The target is an ArsR family transcriptional regulator.

Target sequence: MLRQWANSVVRIETEKRRLEILEYLLGTPGYEAAASLLRLNCQRLGVPSTMDQTIAALQWLEEQELITVRRHADEIIARITLDGREVADGTRTVPGVMRPDP

Starting nanobody (both chains are numbered sequentially): QVQLQESGGGLVQPGGSLRLSCAASGFTFSSYWMYWVRQAPEKGLEWVSVIDPSGSNTYYADSVKGRFTVSRDNAKNTLYLQMNSLKPEDAAQYYCAKEREGTRNLWIDVRGQGTQVTVSS

Modelled complex:
Amino acid sequence: MLRQWANSVVRIETEKRRLEILEYLLGTPGYEAAASLLRLNCQRLGVPSTMDQTIAALQWLEEQELITVRRHADEIIARITLDGREVADGTRTVPGVMRPDP
Amino acid sequence: QVQLQESGGGLVQPGGSLRLSCAASGFTFSSYWMYWVRQAPEKGLEWVSVIDPSGSNTYYADSVKGRFTVSRDNAKNTLYLQMNSLKPEDAAQYYCAKEREGTRNLWIDVRGQGTQVTVSS
């Protein structure tokens, strides 16, 4: 019971974190942002996020081709792809990303 | 109309210090999260620091943590960035920005003309 509840919370938070990252990138001029800022934004929006969790979300999104990732110095920079923009605005649904509110 | 005016940039040697200022007008400065961001010629826009409306919580990009300090004076509608131990990679045009209205997301809304920071030996 507690294990199933804990797994459900982790899944919901993981899927919401992925959506919040895409929404942030869509709304940012230049369509890119540093992972540290994405983490801060997720935390402000109520999704507890460590840097490791944030990086894991970026890796997953990149594997789905919803973002691209590059490294500059000690910064990880994510940029949303055209496919990612469709997921962020709700035009397209991808399993593993929470659907945006209408 | 929202106006942000950056100042305090200049030429400095590595290891030096600069203090940037951002004068704000046209909005209730004390109600908004404020940013410092920077742009170097071969790089995209990079966030540097964020400060909440009260000034109680500050956040920094990893590349500047421990060297830069953001602050605000809500009575003077002014945002500050104290930059110490400057490195050549800190050279950029620096902008202040306000969070976007109508959302809890930390989106950047308005930038001024910026102020140039040059670090050279």

Every structure and outcome here is a computed view of the interface, and none is measured in a laboratory.

## Design 1: W107L

The binder's W107, in CDR3, rests against target Y24 and G27 and hydrogen-bonds to the Y24 backbone. What happens when leucine takes its place?

Prediction: Predicted affinity is much lower than for the starting design. The binder can no longer be placed reliably, perhaps because a small, branched side chain cannot cover the surface that a flat ring does.

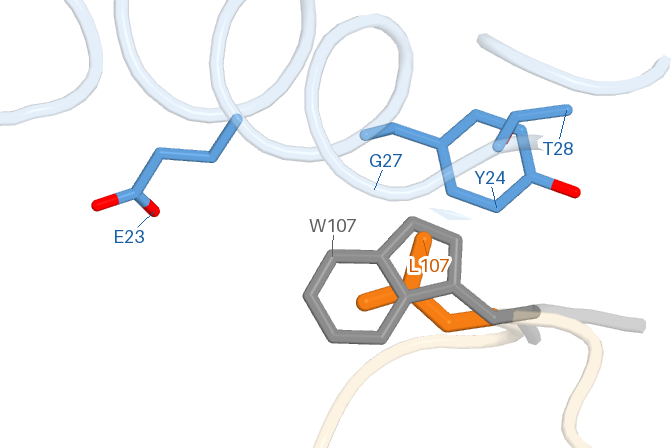
W107L is shown near target E23, Y24, G27 and T28, with the old side chain gray, the new one orange and target residues blue. Throughout, dashed lines are the polar contacts of just the one model drawn; a bond that most other predictions lack is treated as absent in the text.

## Design 2: W107R

Arginine, like tryptophan, can donate hydrogen bonds. How does it fare as a replacement for W107 against target Y24 and G27?

Prediction: This is a far poorer predicted binder, with an uncertain binding geometry. A flexible, charged side chain is probably a poor substitute for an aromatic face here.

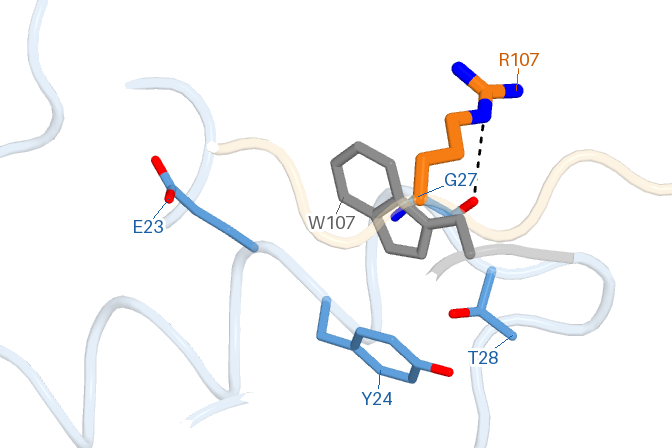
W107R is shown with target E23, Y24, G27 and T28.

## Design 3: R100Y

In CDR3, R100 hydrogen-bonds to the backbone of target G27. What does tyrosine do in this position?

Prediction: The replacement is predicted to weaken binding greatly. No dependable arrangement of the complex emerges. Arginine's long, flexible reach may serve that backbone bond in a way that a rigid ring cannot.

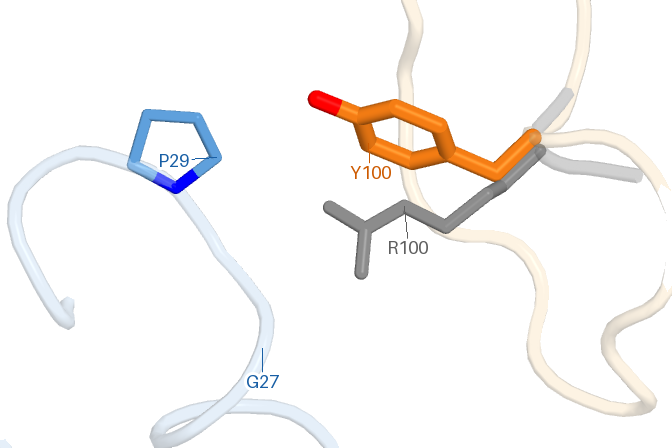
R100Y is shown beside target G27 and P29.

## Design 4: R104K

The binder's R104, also in CDR3, makes hydrogen bonds with target R44 that involve the backbones of both residues. What follows from switching to lysine, which keeps the charge?

Prediction: The design is inferior by the score. Its position on the target is uncertain, so contacts offer no explanation, but positive charge alone seems not to be what matters.

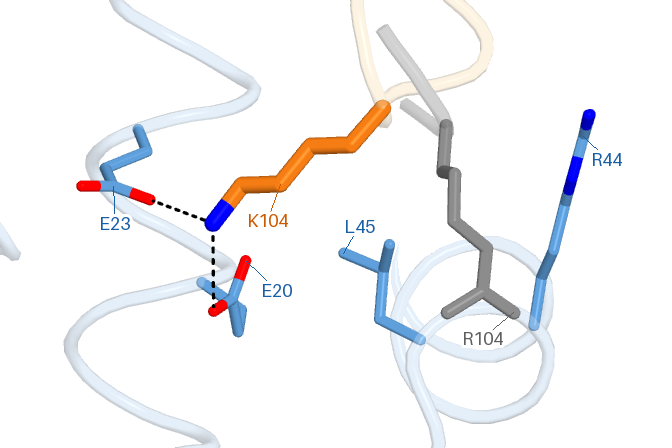
R104K is shown with target E20, E23, R44 and L45.

## Design 5: W33Y

W33, in CDR1, lies against target R44. How does the smaller aromatic ring of tyrosine compare?

Prediction: Predicted affinity is far lower, and the complex has no well-defined geometry. Arginine often stacks on aromatic rings, and tryptophan's broader face may support target R44 better.

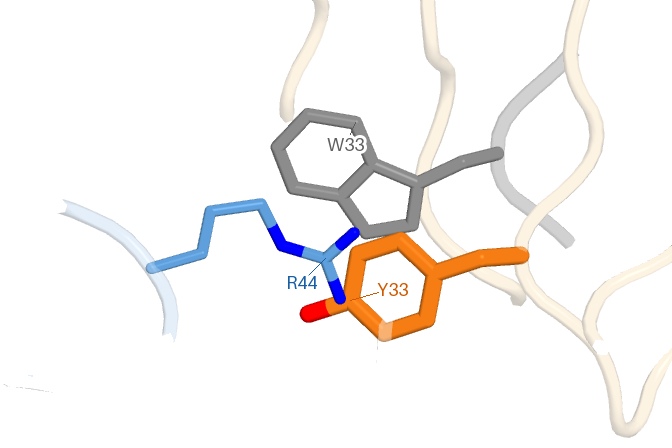
W33Y is shown next to target R44.

## Design 6: Y35I

The CDR1 residue Y35 has no consistent contact with the target. Does replacing it with isoleucine matter?

Prediction: Y35I is expected to help, and it is carried forward in the best design so far. I35 makes no consistent contact either, so the gain has no direct explanation. It might alter how neighboring binder residues settle.

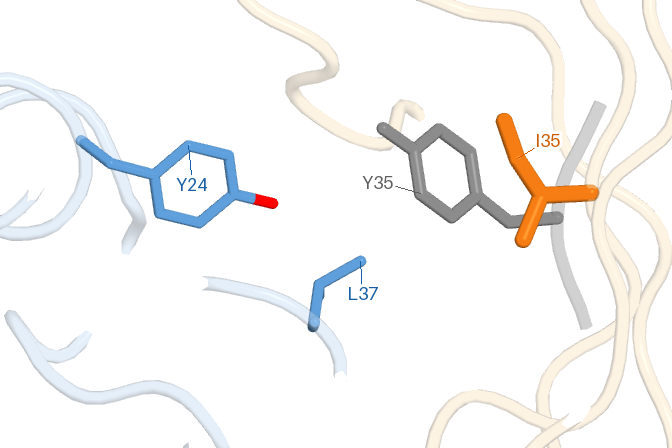
Y35I is shown with target Y24 and L37.

## Design 7: W107F

Phenylalanine is aromatic but cannot make the hydrogen bond that W107 gives to the target's Y24 backbone. How does it fare in tryptophan's place against Y24 and G27?

Prediction: This is a better predicted binder, so W107F joins Y35I. F107 lies against target Y24, G27 and T28, and binder N105 gains contact with Y24. The fit of the ring appears to matter more than the hydrogen bond.

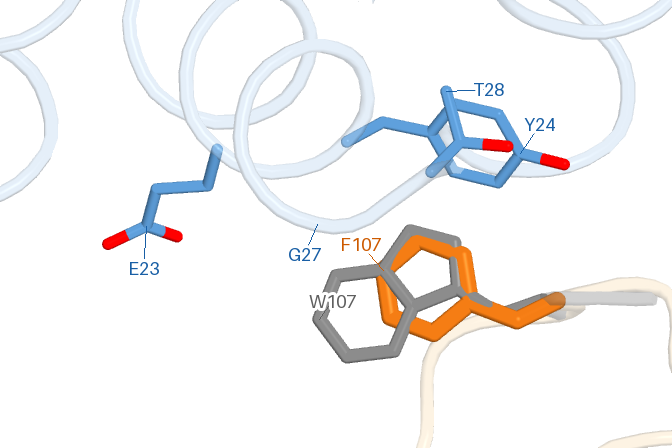
W107F is shown with target E23, Y24, G27 and T28.

## Design 8: Y32L

Y32, in CDR1, makes no lasting contact with the target. What is the effect of leucine here?

Prediction: Predicted affinity is higher, and the best design so far now carries Y32L, Y35I and W107F. L32 does not engage the target either, so the contacts leave this gain unexplained.

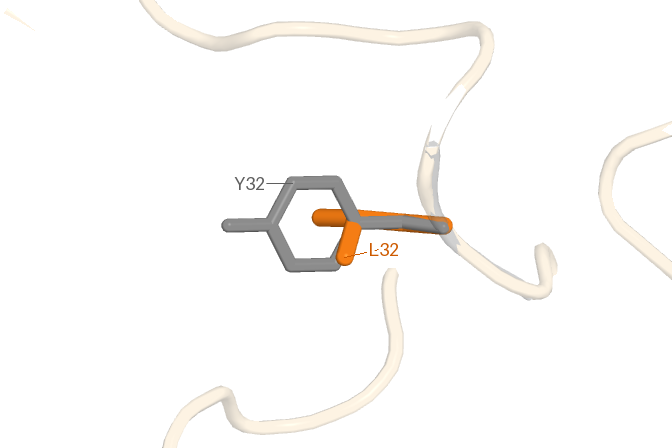
Y32L is shown with no target residue near enough to draw.

## Design 9: I108N

I108, in CDR3, only grazes target Y24 and L37. What happens when it becomes the polar asparagine?

Prediction: The replacement is expected to hurt badly. The binder has no reliable placement afterward. Despite its light contact, isoleucine may help shape the loop or shelter a nonpolar patch, roles that suit an amide poorly.

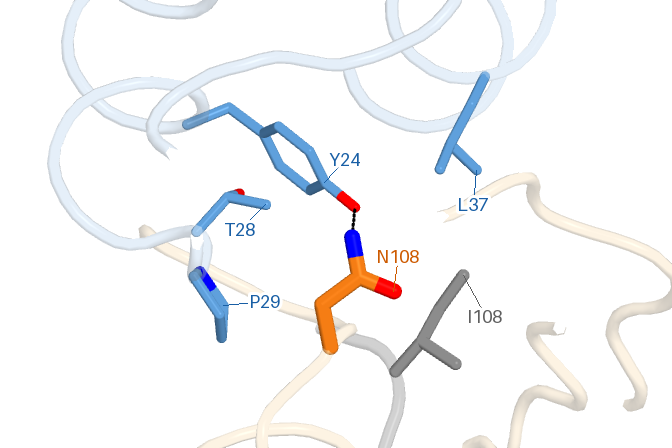
I108N is shown with target Y24, T28, P29 and L37.

## Design 10: E99D

The binder's E99, in CDR3, forms a salt bridge with target R44. Aspartate has the same charge on a side chain one carbon shorter. Does the length matter?

Prediction: The design is far inferior by the score. D99 keeps the salt bridge, but binder R104 loses its backbone hydrogen bond to target R44. Reaching the shorter acid may pull the surrounding contacts out of alignment.

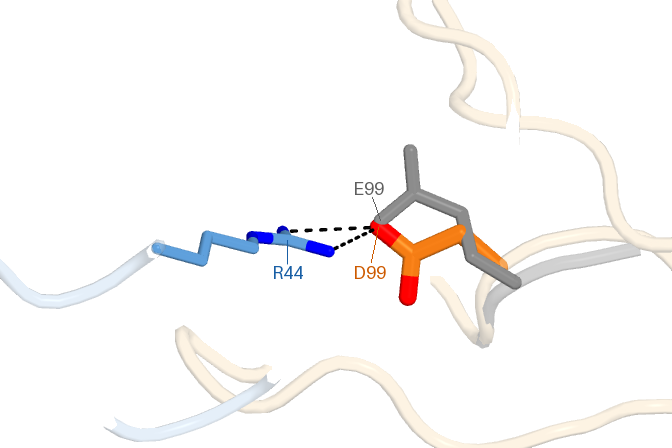
E99D is shown beside target R44.

## Design 11: F107W

F107 sits against target Y24, G27 and T28. What does restoring tryptophan do, now that Y32L is present?

Prediction: Predicted affinity is about unchanged, and F107 stays. Tryptophan touches the same residues and regains the bond to the Y24 backbone, while binder N105 loses its packing against target N41. Either ring seems to serve in this background, so phenylalanine's earlier advantage may depend on context.

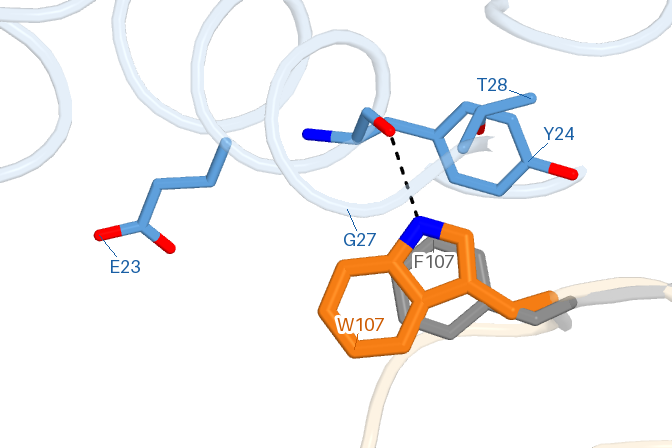
F107W is shown with target E23, Y24, G27 and T28.

## Design 12: I108Y

I108 makes only glancing contact with target Y24 and L37. What comes of putting a larger tyrosine there?

Prediction: I108Y is predicted to weaken binding. Y108 still only brushes those residues, while binder R100 loses its bond to target G27, N105 its packing against target N41, and F107 its contact with target T28. The extra bulk probably displaces CDR3.

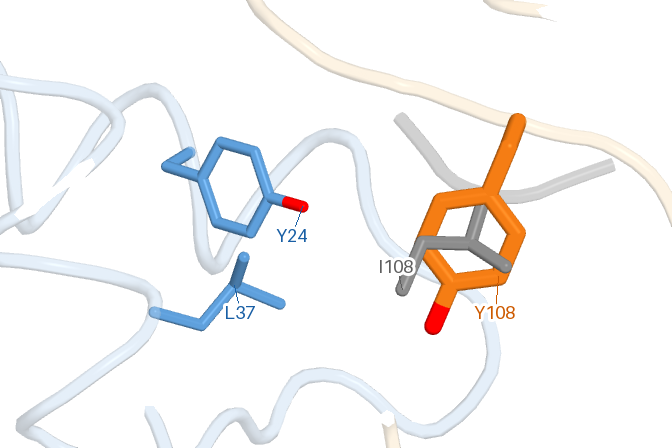
I108Y is shown near target Y24 and L37.

## Design 13: R104N

In the best design so far, R104 bonds through its backbone to target R44 and leans on target L45. How does a short, neutral asparagine compare?

Prediction: The two designs are about level by the score, and R104 stays. N104 keeps the backbone bond but gives up L45, and binder N105 no longer packs against target N41. Neither the charge nor the L45 contact appears essential.

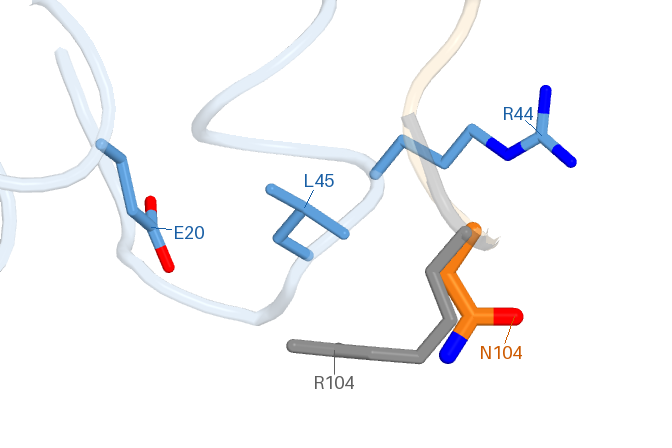
R104N is shown with target E20, R44 and L45.

## Design 14: R104K

Lysine again replaces R104, which touches target R44 and L45. What does it do alongside Y32L, Y35I and W107F?

Prediction: It again gives a poorer predicted binder. K104 keeps both contacts and adds salt bridges to target E20 and E23, so the contacts do not account for the loss. Exposed salt bridges do not always repay the cost of removing water from their charges.

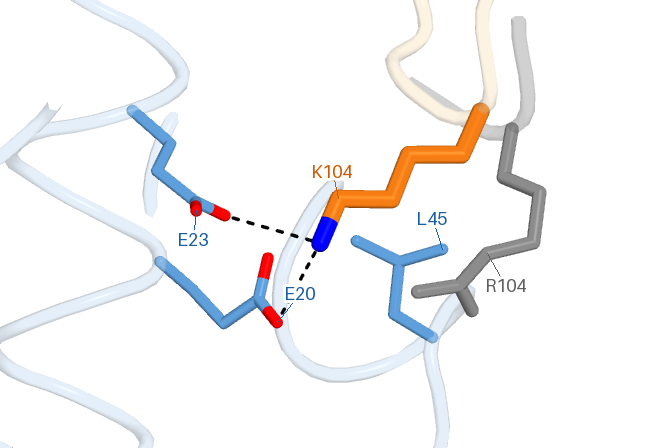
R104K is shown with target E20, E23 and L45.

## Design 15: L106D

L106, in CDR3, nestles against target L40 and R44 while its backbone hydrogen-bonds to target Y24 and N41. What happens with aspartate, an acid placed near that arginine?

Prediction: Predicted affinity drops steeply, and no trustworthy binding geometry is found. The likely cost is losing nonpolar contact and burying a charge beside L40, which any attraction to R44 seems unable to offset.

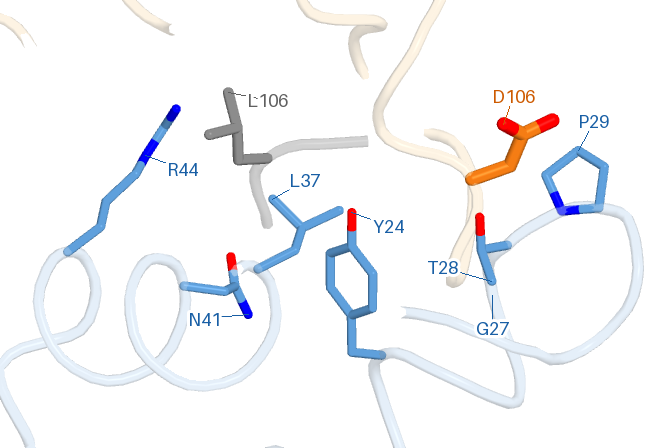
L106D is overlaid on the earlier design's pose, with target Y24, G27, T28, P29, L37, N41 and R44.

## Design 16: F107R

F107 covers target Y24, G27 and T28. How does arginine fare here with the CDR1 replacements in place?

Prediction: F107R is expected to hurt greatly. R107 lies against Y24 and G27 and hydrogen-bonds to target T28 and the E23 and Y24 backbones. However, binder R100 loses its bond to G27, and R104 its backbone bond to target R44. The new polar contacts seem to come at the expense of the loop's overall fit.

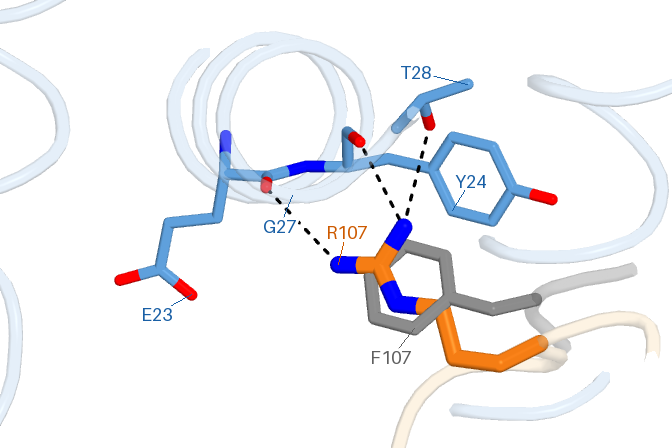
F107R is shown with target E23, Y24, G27 and T28.

## Design 17: V50S

V50, in CDR2, presses against target L40. What is the effect of a small, polar serine?

Prediction: The result is a much poorer predicted binder. S50 hardly reaches L40, and the hydrogen bonds from binder W47 to target S36 and from binder R100 to target G27 disappear. Valine's nonpolar bulk probably helps seat the wider interface.

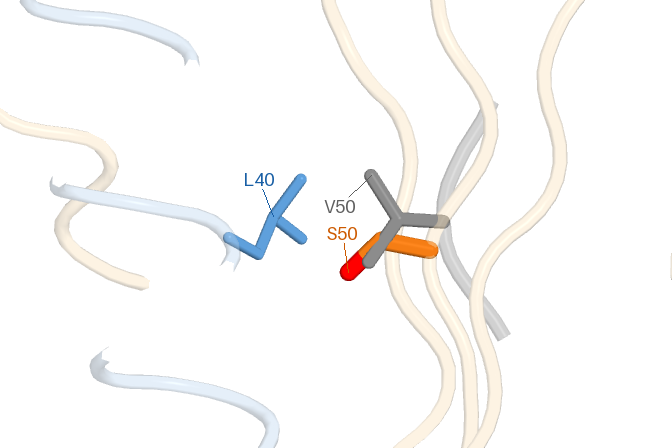
V50S is shown next to target L40.

## Design 18: R104Y

R104 contacts target L45 and holds target R44 through a backbone hydrogen bond. What does a tyrosine ring do here?

Prediction: Predicted affinity is lower. Y104 only skims target N41, R44 and L45, and the backbone bond is gone. That loss may contribute, although lysine shows that keeping the bond is not sufficient.

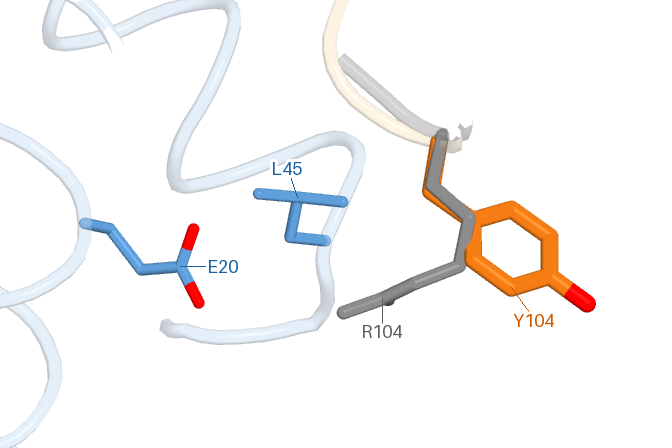
R104Y is shown with target E20 and L45.

## Design 19: E99A

E99 pairs its negative charge with target R44. What happens when it is trimmed to alanine?

Prediction: E99A is predicted to weaken binding sharply, and the binder's placement becomes uncertain. Alanine cannot form the salt bridge. Taken with E99D, this suggests that the position needs both the charge and the reach of glutamate.

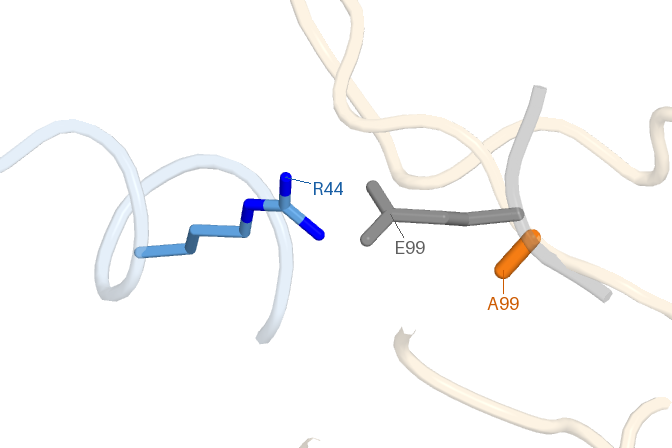
E99A is overlaid on the earlier design's pose, beside target R44.

## What the predictions favor

The best design overall carries Y32L, Y35I and W107F. Its predicted affinity is far higher than that of the starting design, and its interface is modelled with confidence.

Final sequence: QVQLQESGGGLVQPGGSLRLSCAASGFTFSSLWMIWVRQAPEKGLEWVSVIDPSGSNTYYADSVKGRFTVSRDNAKNTLYLQMNSLKPEDAAQYYCAKEREGTRNLFIDVRGQGTQVTVSS

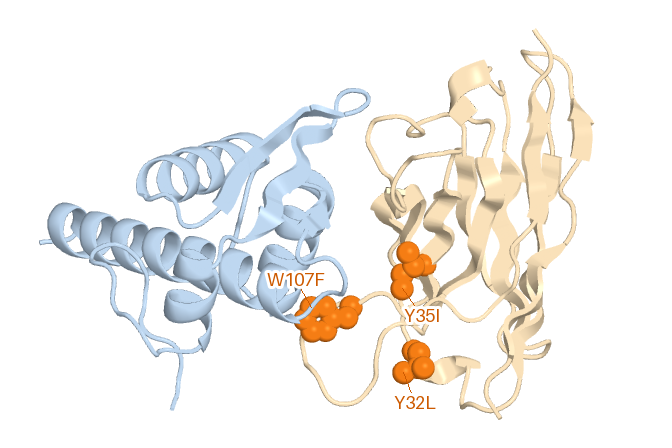
The final complex is shown with the target pale blue, the binder pale orange and the side chains changed by Y32L, Y35I and W107F as orange spheres.

The predictions favor a binder that surrounds target R44 with a full-length glutamate at 99, a broad tryptophan ring at 33, leucine at 106 and a backbone hydrogen bond from 104. Next to it, target L40 suits nonpolar partners, supplied by binder V50, Y59 and L106. At 107, an aromatic ring, either phenylalanine or tryptophan, is favored against target Y24, G27 and T28, while arginine at 100 reaches the G27 backbone. Binder W47 meets target S36 and L37, and N105 meets target Y24 and N41, though these positions, like Y59, are untested.

Away from the main contacts, the predictions prefer leucine at 32 and isoleucine at 35 to tyrosine, and isoleucine at 108 to asparagine or tyrosine. Position 104 accepts arginine or asparagine more readily than lysine or tyrosine.

The replacements to avoid, by these predictions, put polar side chains at 50, 106 or 108, shorten or remove the acid at 99, take the ring from 107, or put tyrosine at 33 or 100. Extra hydrogen bonds and salt bridges do not by themselves raise predicted affinity, so judge each replacement by what happens across the whole interface.